Biochemist: What is the target, and what do we start from?

Structural biologist: It is a lipid/polyisoprenoid-binding YceI-like protein from Mycobacteriaceae, possibly just one domain of it. The binder is an 80-residue helical miniprotein.

Biochemist: I have the sequences here.

Target: MVLVSTELSSGEWTLDTAASSIGFQAKAAFGMKVNGRFDRYESVITVGRSVAESAISAIVWTDSVDTGIKLRDEHLGADTVFATARFPTLEFRSTALVETPTGLNVSGTLRVRDISQSVTFHATRATTLGRPRYHATVVVSPKEYGISRRGTTKPVKVILDATLKRV

Starting binder: MTRREALRALRRWERGDRRAFRLVRREYREAPGAEAQLLRAVSRETGIPVRDLRDPDFPYTPRQRRALRAVARELREEFA

This is the structural model for those sequences.
């Protein structure tokens, strides 16, 4: 019996987009902070009899990026960054899920553009009486996905606030 | 403002057109705190006080103009 299993019954779950967020923090020119988010995404979370038999997948539409600066959002969709016309989505698929006392270690493959890379992160369970909630941060290097433009090669901190609901 | 217009404004600012920087700043006003952050960063990089960066008629010294050329180039890369 694992904490993820006791909070989530077997079956299909998804992100409650009204109560979740996929955000990021990046550095722009001169060390300026950029705070952004993706406003459209979908997920499938299959909860099996154990954590090891469970799976997470997600799709994020890159044209939903919002940094509050329209020209930056346009630039992020360009061929030198997300190449949104060619690759409209970011895609994640888990490869391993391991329960911990504080939540879940998630390993999987993240595809950006046409390149997939392994990522691993810890999703901390929020201690609340409400619906199941998790928080995670993931550092991603754009260079690993073929994004080598100056100003877009610095590491990006992805911030996940996930509230789950049954499908 | 279009991307082409923004890049043109940055090239004008790079050449010393002080009023062109107002157009660039406008793009940062919609994000909370972004214009203030831009002004502080540009001030740090150029030595031009924030108050003077806001003044479209404030003349830049030759030293300030040399520093702002690098800043303008960096900003153009961000939108190119």
């Amino acid at each position: 019996m694992v904490l993820v299993s006791t909070e989530l019954s077997s079956g299909e779950w998804t992100l409650d987009t009204a109560a979740s967020s996929i955000g990021f923090q990046a550095k722009a020119a001169f060390g300026m902070k950029v705070n952004g988010r993706f406003d459209r995404y979908e997920s499938v979370i299959t909860v099996g009899r154990s954590v090891a038999e469970s799976a997470i997948s997600a799709i994020v539409w890159t044209d939903s990026v919002d940094t509050g600066i329209k020209l930056r959002d346009e630039h992020l969709g360009a061929d030198t960054v997300f190449a949104t016309a060619r690759f409209p989505t970011l895609e994640f698929r888990s490869t391993a899920l391991v329960e911990t006392p504080t939540g879940l270690n998630v390993s999987g493959t993240l595809r950006v553009r046409d390149i997939s890379q392994s990522v691993t992160f810890h999703a901390t369970r929020a201690t609340t009486l409400g619906r199941p909630r998790y928080h995670a941060t993931v550092v991603v290097s754009p260079k690993e996905y073929g994004i080598s433009r100056r100003g877009t090669t610095k590491p990006v901190k992805v911030i996940l606030d996930a509230t789950l609901k049954r499908v | 403002m279009t991307r082409r217009e923004a890049l043109r404004a940055l090239r004008r600012w790079e050449r010393g057109d002080r009023r062109a920087f107002r157009l660039v700043r406008r793009e940062y006003r919609e994000a909370p705190g972004a214009e203030a952050q831009l002004l502080r960063a540009v001030s740090r990089e150029t030595g031009i006080p924030v108050r003077d960066l806001r003044d479209p008629d404030f003349p830049y010294t030759p030293r300030q103009r040399r520093a702002l050329r690098a800043v303008a180039r960096e900003l153009r890369e961000e939108f190119a």

Where do they meet?

Structural biologist: Mainly at target residues Ala28 to Lys33, including Phe30 and Met32, and at a loop and helix spanning Thr67 to His75, including Ile69, Leu71 and Arg72. The target's Arg149 and Arg150 add positive charge. Every structure and outcome here is a computational prediction, with nothing measured. Each candidate is compared with the reference, our best design up to that point.

Biochemist: In the binder, Arg3 touches the target's Glu74, and Phe79 rests against its Leu71 and Arg72. What happens with Arg3 to Tyr plus Phe79 to Val?

Structural biologist: Binding probably deteriorates sharply. No reliable bound arrangement emerges. Losing a positive charge near a glutamate could matter, as could shrinking an aromatic contact, but the effects can't be separated.

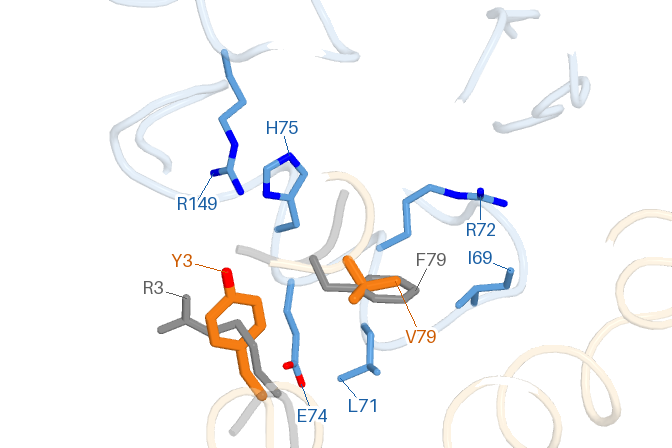
Arg3 to Tyr and Phe79 to Val near target Leu71, Arg72 and Glu74, with old side chains gray, new ones orange and target residues blue. The close-ups each come from a single predicted structure, whose polar contacts are dashed; some don't hold up in repeat predictions, and the text doesn't count them.

Biochemist: Next comes Arg3 to Leu with Gln37 to Arg. Binder Gln37 touches target Met32 and hydrogen-bonds to the Lys33 backbone. Is this candidate worse than the reference?

Structural biologist: Yes, it is predicted to be far worse, again without a dependable pose. Arginine might sit poorly near the target's lysine, or Arg3 might be missed; either mutation could be responsible.

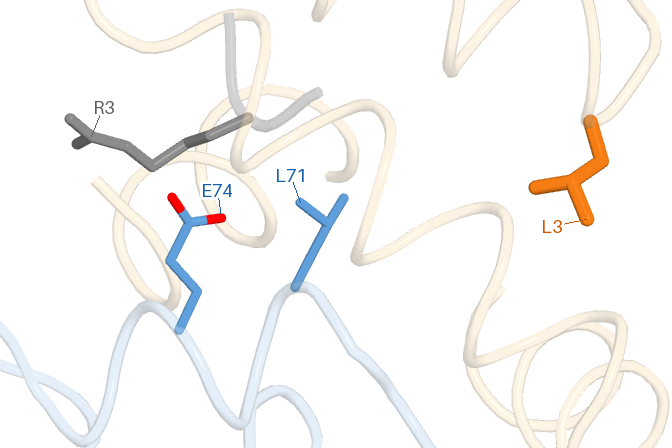
Arg3 to Leu, overlaid on the reference pose, near target Leu71 and Glu74.

Biochemist: Binder Met1 only grazes target Leu71. Does Met1 to Gln enhance affinity?

Structural biologist: Yes, predicted affinity is greatly enhanced, and this becomes the reference. Gln1 has no persistent contact with the target, so the contacts don't explain the gain. A polar residue may simply suit an exposed chain end.

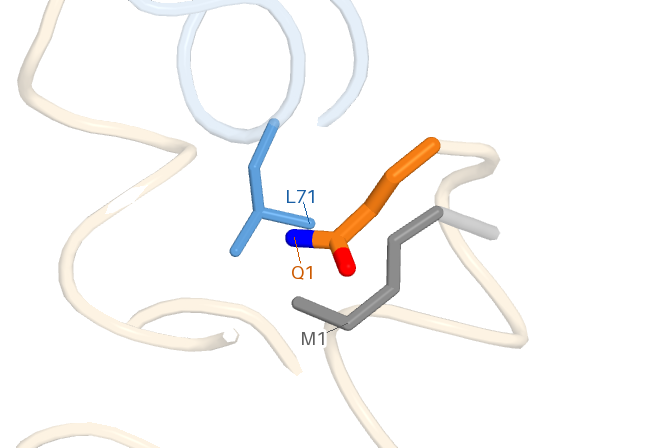
Met1 to Gln beside target Leu71.

Biochemist: Binder Phe79 now lies against target Leu71, Arg72 and His75. Is Phe79 to Arg worse at binding?

Structural biologist: Yes, far worse in the prediction, with no trustworthy placement of the binder. This mutation stands alone, so it implicates position 79 directly. The ring probably supplies a broad nonpolar face that neither arginine nor the earlier valine reproduces, and arginine also brings like charge toward Arg72.

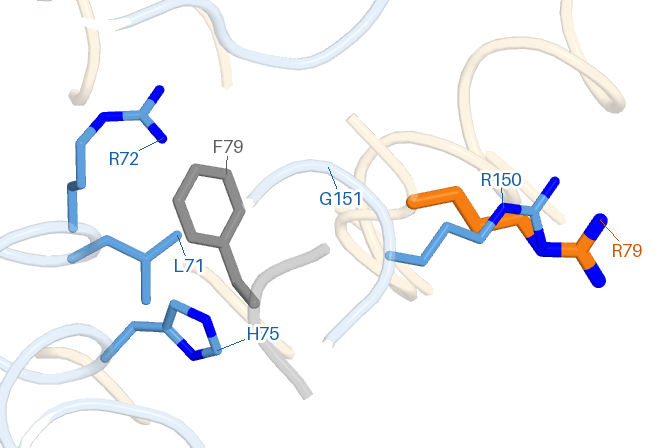
Phe79 to Arg, overlaid on the reference pose, near target Leu71, Arg72, His75 and Arg150.

Biochemist: Leu75, in the binder's last helix, contacts target Phe30. Give me a call on Leu75 to Met: keep, cut or indifferent?

Structural biologist: Indifferent; predicted binding is flat, and Leu75 stays. Methionine still meets Phe30, presumably because a similarly sized hydrophobic side chain does the same job.

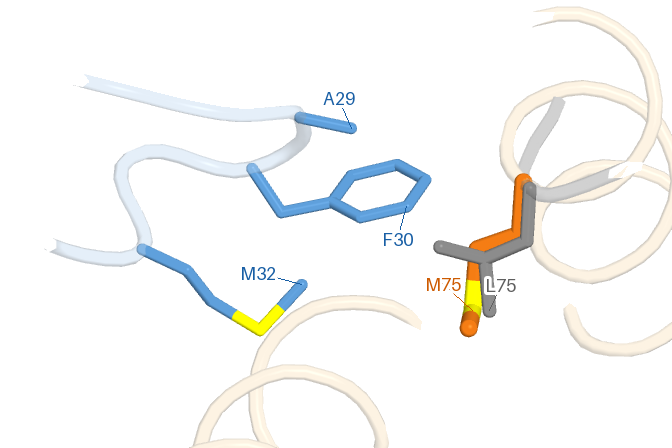
Leu75 to Met near target Ala29, Phe30 and Met32.

Biochemist: Binder Ala31 sits against target Gly68, and binder Glu45 against Phe30. Does Ala31 to Ser with Glu45 to Arg damage the interface?

Structural biologist: Yes, binding likely suffers badly. Both new residues keep those contacts, and binder Arg3 even gains a backbone hydrogen bond to target Glu74, so the contacts offer no explanation. Reversing a charge near an arginine-rich site is one suspect, but serine's part is unresolved.

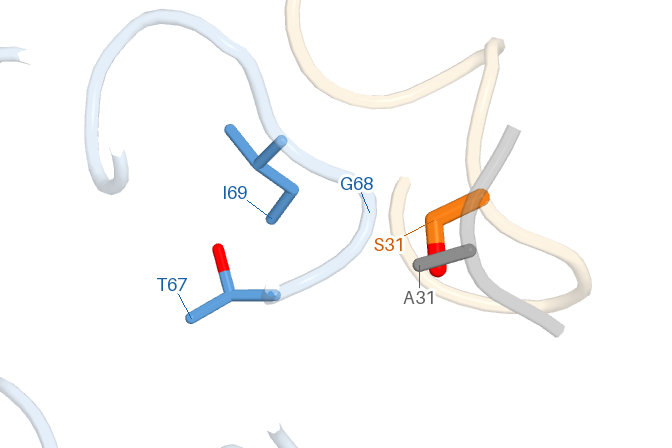
Ala31 to Ser near target Thr67, Gly68 and Ile69.

Biochemist: Leu38 and Ala41, in the binder's third helix, both touch target Met32. What happens with Leu38 to Phe and Ala41 to Trp?

Structural biologist: Binding probably deteriorates severely, and no convincing complex forms in the model. Two larger rings may overfill the space around Met32, though either might be tolerated alone.

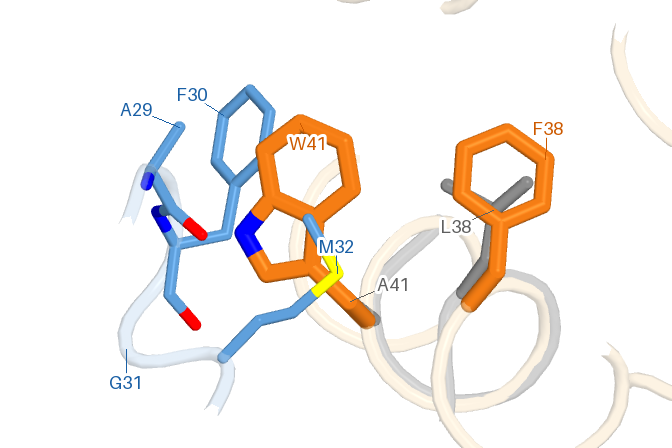
Leu38 to Phe and Ala41 to Trp, overlaid on the reference pose, near target Phe30, Gly31 and Met32.

Biochemist: Binder Glu30 just brushes target Gly68. Is Glu30 to Asp worse than the reference?

Structural biologist: No, it is predicted to be equivalent, so Glu30 remains. Aspartate brushes Gly68 too. Shortening the side chain while keeping its charge probably matters little at so marginal a contact.

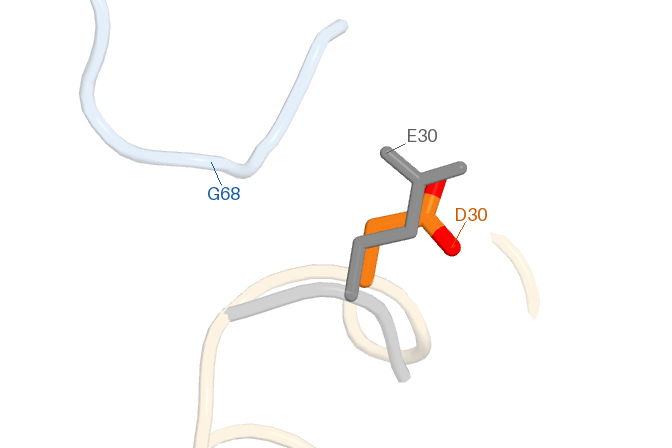
Glu30 to Asp beside target Gly68.

Biochemist: Back to binder Ala31, against target Gly68. Does Ala31 to Leu enhance affinity?

Structural biologist: No, predicted affinity is comparable, and alanine stays. Leucine reaches target Ile69 as well as Gly68. Binder Thr2 picks up Leu71, and Arg3 gains His75 and a backbone hydrogen bond to Glu74, but binder Glu27 loses its hydrogen bond to the Leu71 backbone. These changes may cancel. The apparent room here also makes bulk an unlikely problem for the earlier serine.

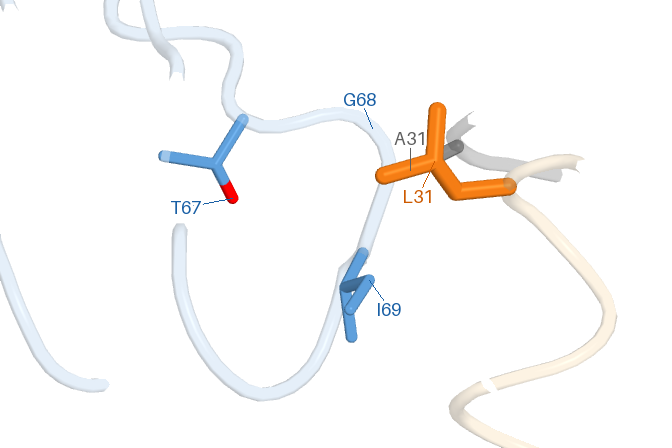
Ala31 to Leu near target Thr67, Gly68 and Ile69.

Biochemist: Binder Glu27 lies against target Leu71 and hydrogen-bonds to its backbone, while Ala80 makes a backbone hydrogen bond to target Arg149. Is Glu27 to Val with Ala80 to Glu worse?

Structural biologist: No, it's predicted to be better, and both mutations enter the reference. Val27 touches Leu71 without the hydrogen bond, and Glu80 retains the bond to Arg149. Elsewhere, binder Glu30 bonds to the target's Lys70 backbone, Ala31 reaches Ile69, and Glu78 meets Ala28. Valine may suit the leucine, and glutamate the nearby positive charge, but neither can take sole credit.

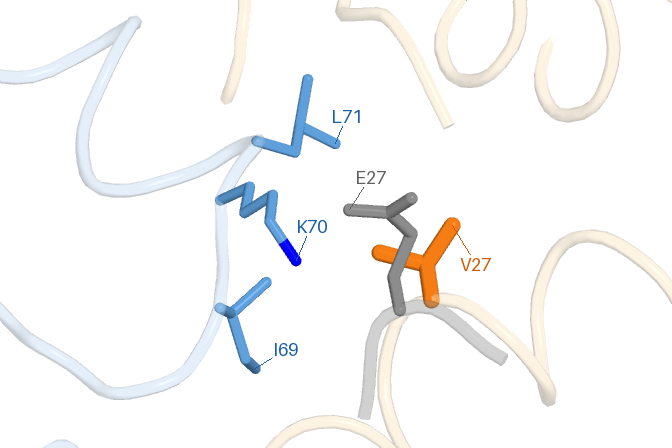
Glu27 to Val near target Ile69, Lys70 and Leu71.

Biochemist: Phe58, in a binder loop, has no lasting target contact. Phe58 to Leu: keep, cut or indifferent?

Structural biologist: Cut; predicted binding worsens. Leucine doesn't engage the target either. Binder Glu80 gains a backbone hydrogen bond to target His75, but Arg3 loses its contact with Glu74, Ala6 with Leu71, and Glu78 with Ala28. The ring may support the binder's fold and so position distant residues.

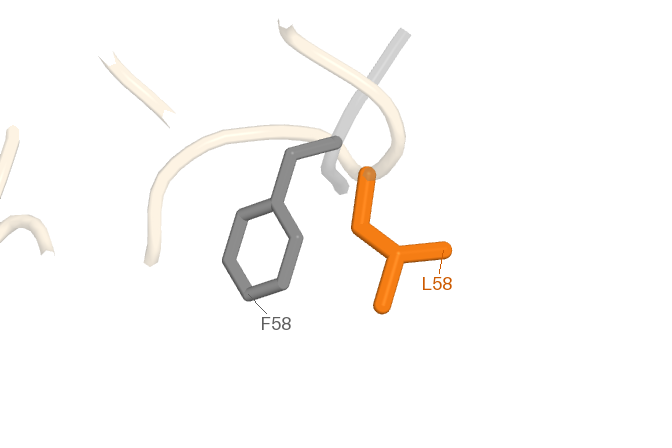
Phe58 to Leu, with no target residue close enough to show.

Biochemist: Binder Gln37 touches target Met32 and Lys33 and bonds to the latter's backbone. Does Gln37 to Tyr harm the interface?

Structural biologist: Yes, binding likely suffers greatly. Tyrosine still touches Met32 but bonds to the Gly31 backbone instead, letting go of Lys33. Binder Leu38 loses Met32, although Glu30 gains a contact with Lys70. Glutamine's amide probably has the reach and geometry for this strand, which would also fit the poor result of the pair containing Arg37.

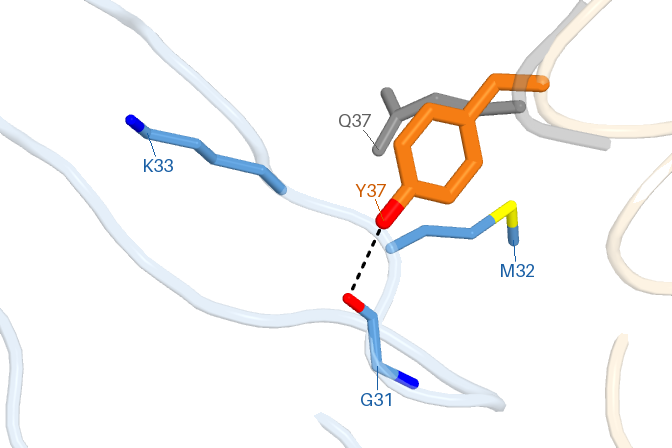
Gln37 to Tyr near target Gly31, Met32 and Lys33.

Biochemist: Binder Glu78 touches target Ala28, hydrogen-bonds to the Ala29 backbone, and makes a backbone hydrogen bond with His75. What happens with Glu78 to Gly?

Structural biologist: Binding probably deteriorates, so glutamate stays. Only the His75 bond survives, and binder Phe79 loses its own contact with His75. Removing the side chain likely costs an anchor, and glycine may also loosen the helix end.

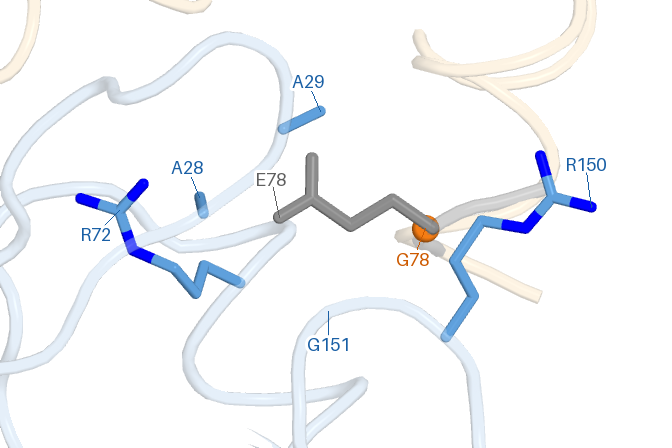
Glu78 to Gly near target Ala28, Ala29, Arg72 and Arg150.

Biochemist: Ala6, in the binder's first helix, contacts target Leu71. Is Ala6 to Phe worse than the reference?

Structural biologist: No, it is predicted to be better and becomes the new reference. Phe6 contacts the same leucine, plausibly burying more of its nonpolar surface. The gain comes even though binder Arg3 loses target Glu74, suggesting that contact is dispensable.

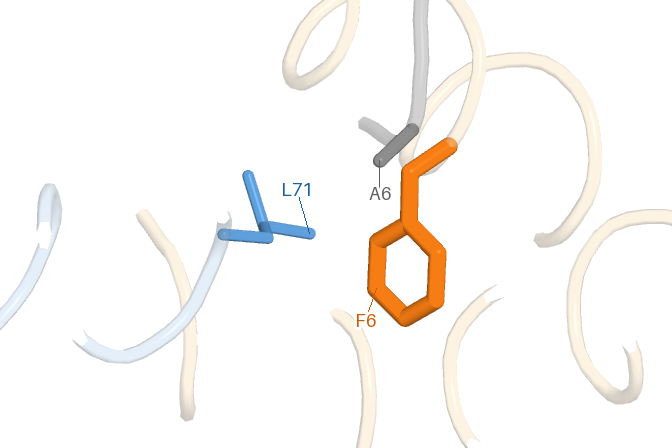
Ala6 to Phe beside target Leu71.

Biochemist: The binder's own Glu74 lies against target Phe30. Does Glu74 to Ala enhance affinity?

Structural biologist: No, the computed affinity is comparable, and the reference stands. Alanine still touches Phe30, while binder Glu77 loses its salt bridge to target Arg150. The Phe30 contact probably doesn't need the acidic group.

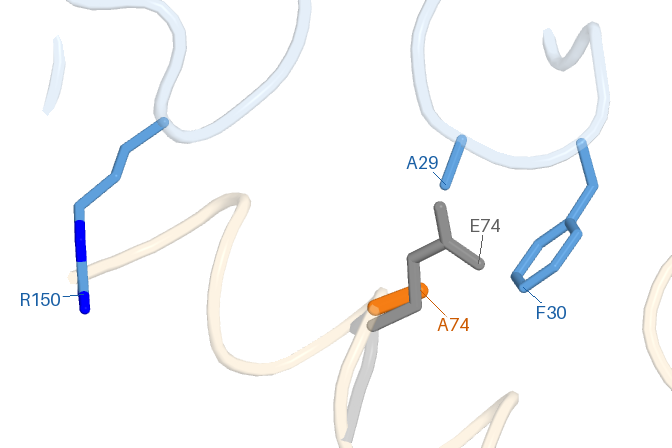
Binder Glu74 to Ala near target Ala29, Phe30 and Arg150.

Biochemist: Which design is best overall?

Structural biologist: The one carrying Met1 to Gln, Ala6 to Phe, Glu27 to Val and Ala80 to Glu. It is predicted to bind far better than the start, with a confidently modelled interface.

Final binder: QTRREFLRALRRWERGDRRAFRLVRRVYREAPGAEAQLLRAVSRETGIPVRDLRDPDFPYTPRQRRALRAVARELREEFE

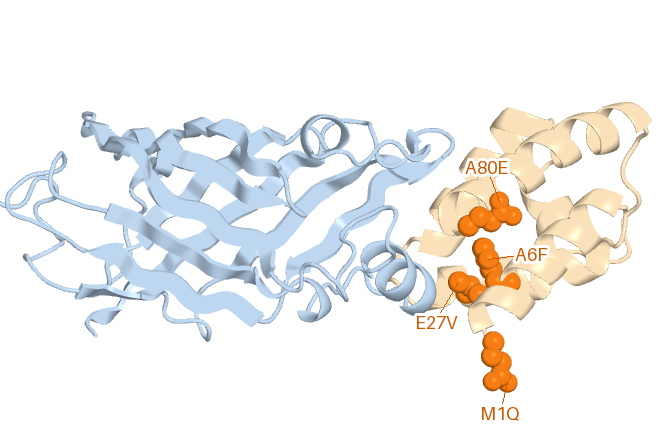
The final complex, with the target pale blue, the binder pale orange and side chains that differ from the start as orange spheres.

Biochemist: So what does this target want from a binder?

Structural biologist: The predictions favor nonpolar cover for its hydrophobic side chains. Target Leu71 takes binder Phe6, Val27 and Phe79, while Ile69 meets Tyr28 and Ala31. Target Phe30 sits against Val71 and Leu75, where methionine also serves, and Met32 against Leu38 and Ala41.

Around those patches, they favor binder Gln37 bonding to the target's Lys33 backbone and an acidic tail: Glu78 pairs with target Arg72, and Glu77 with Arg150, though that bridge seems expendable. Away from the interface, they prefer glutamine to methionine at position 1, and phenylalanine to leucine at 58.

They argue against arginine at binder position 79, tyrosine at 37 and glycine at 78. Enlarging 38 and 41 together also looks unfavorable, as do the pairs that replace Arg3 or put arginine at 45, although individual blame there remains uncertain.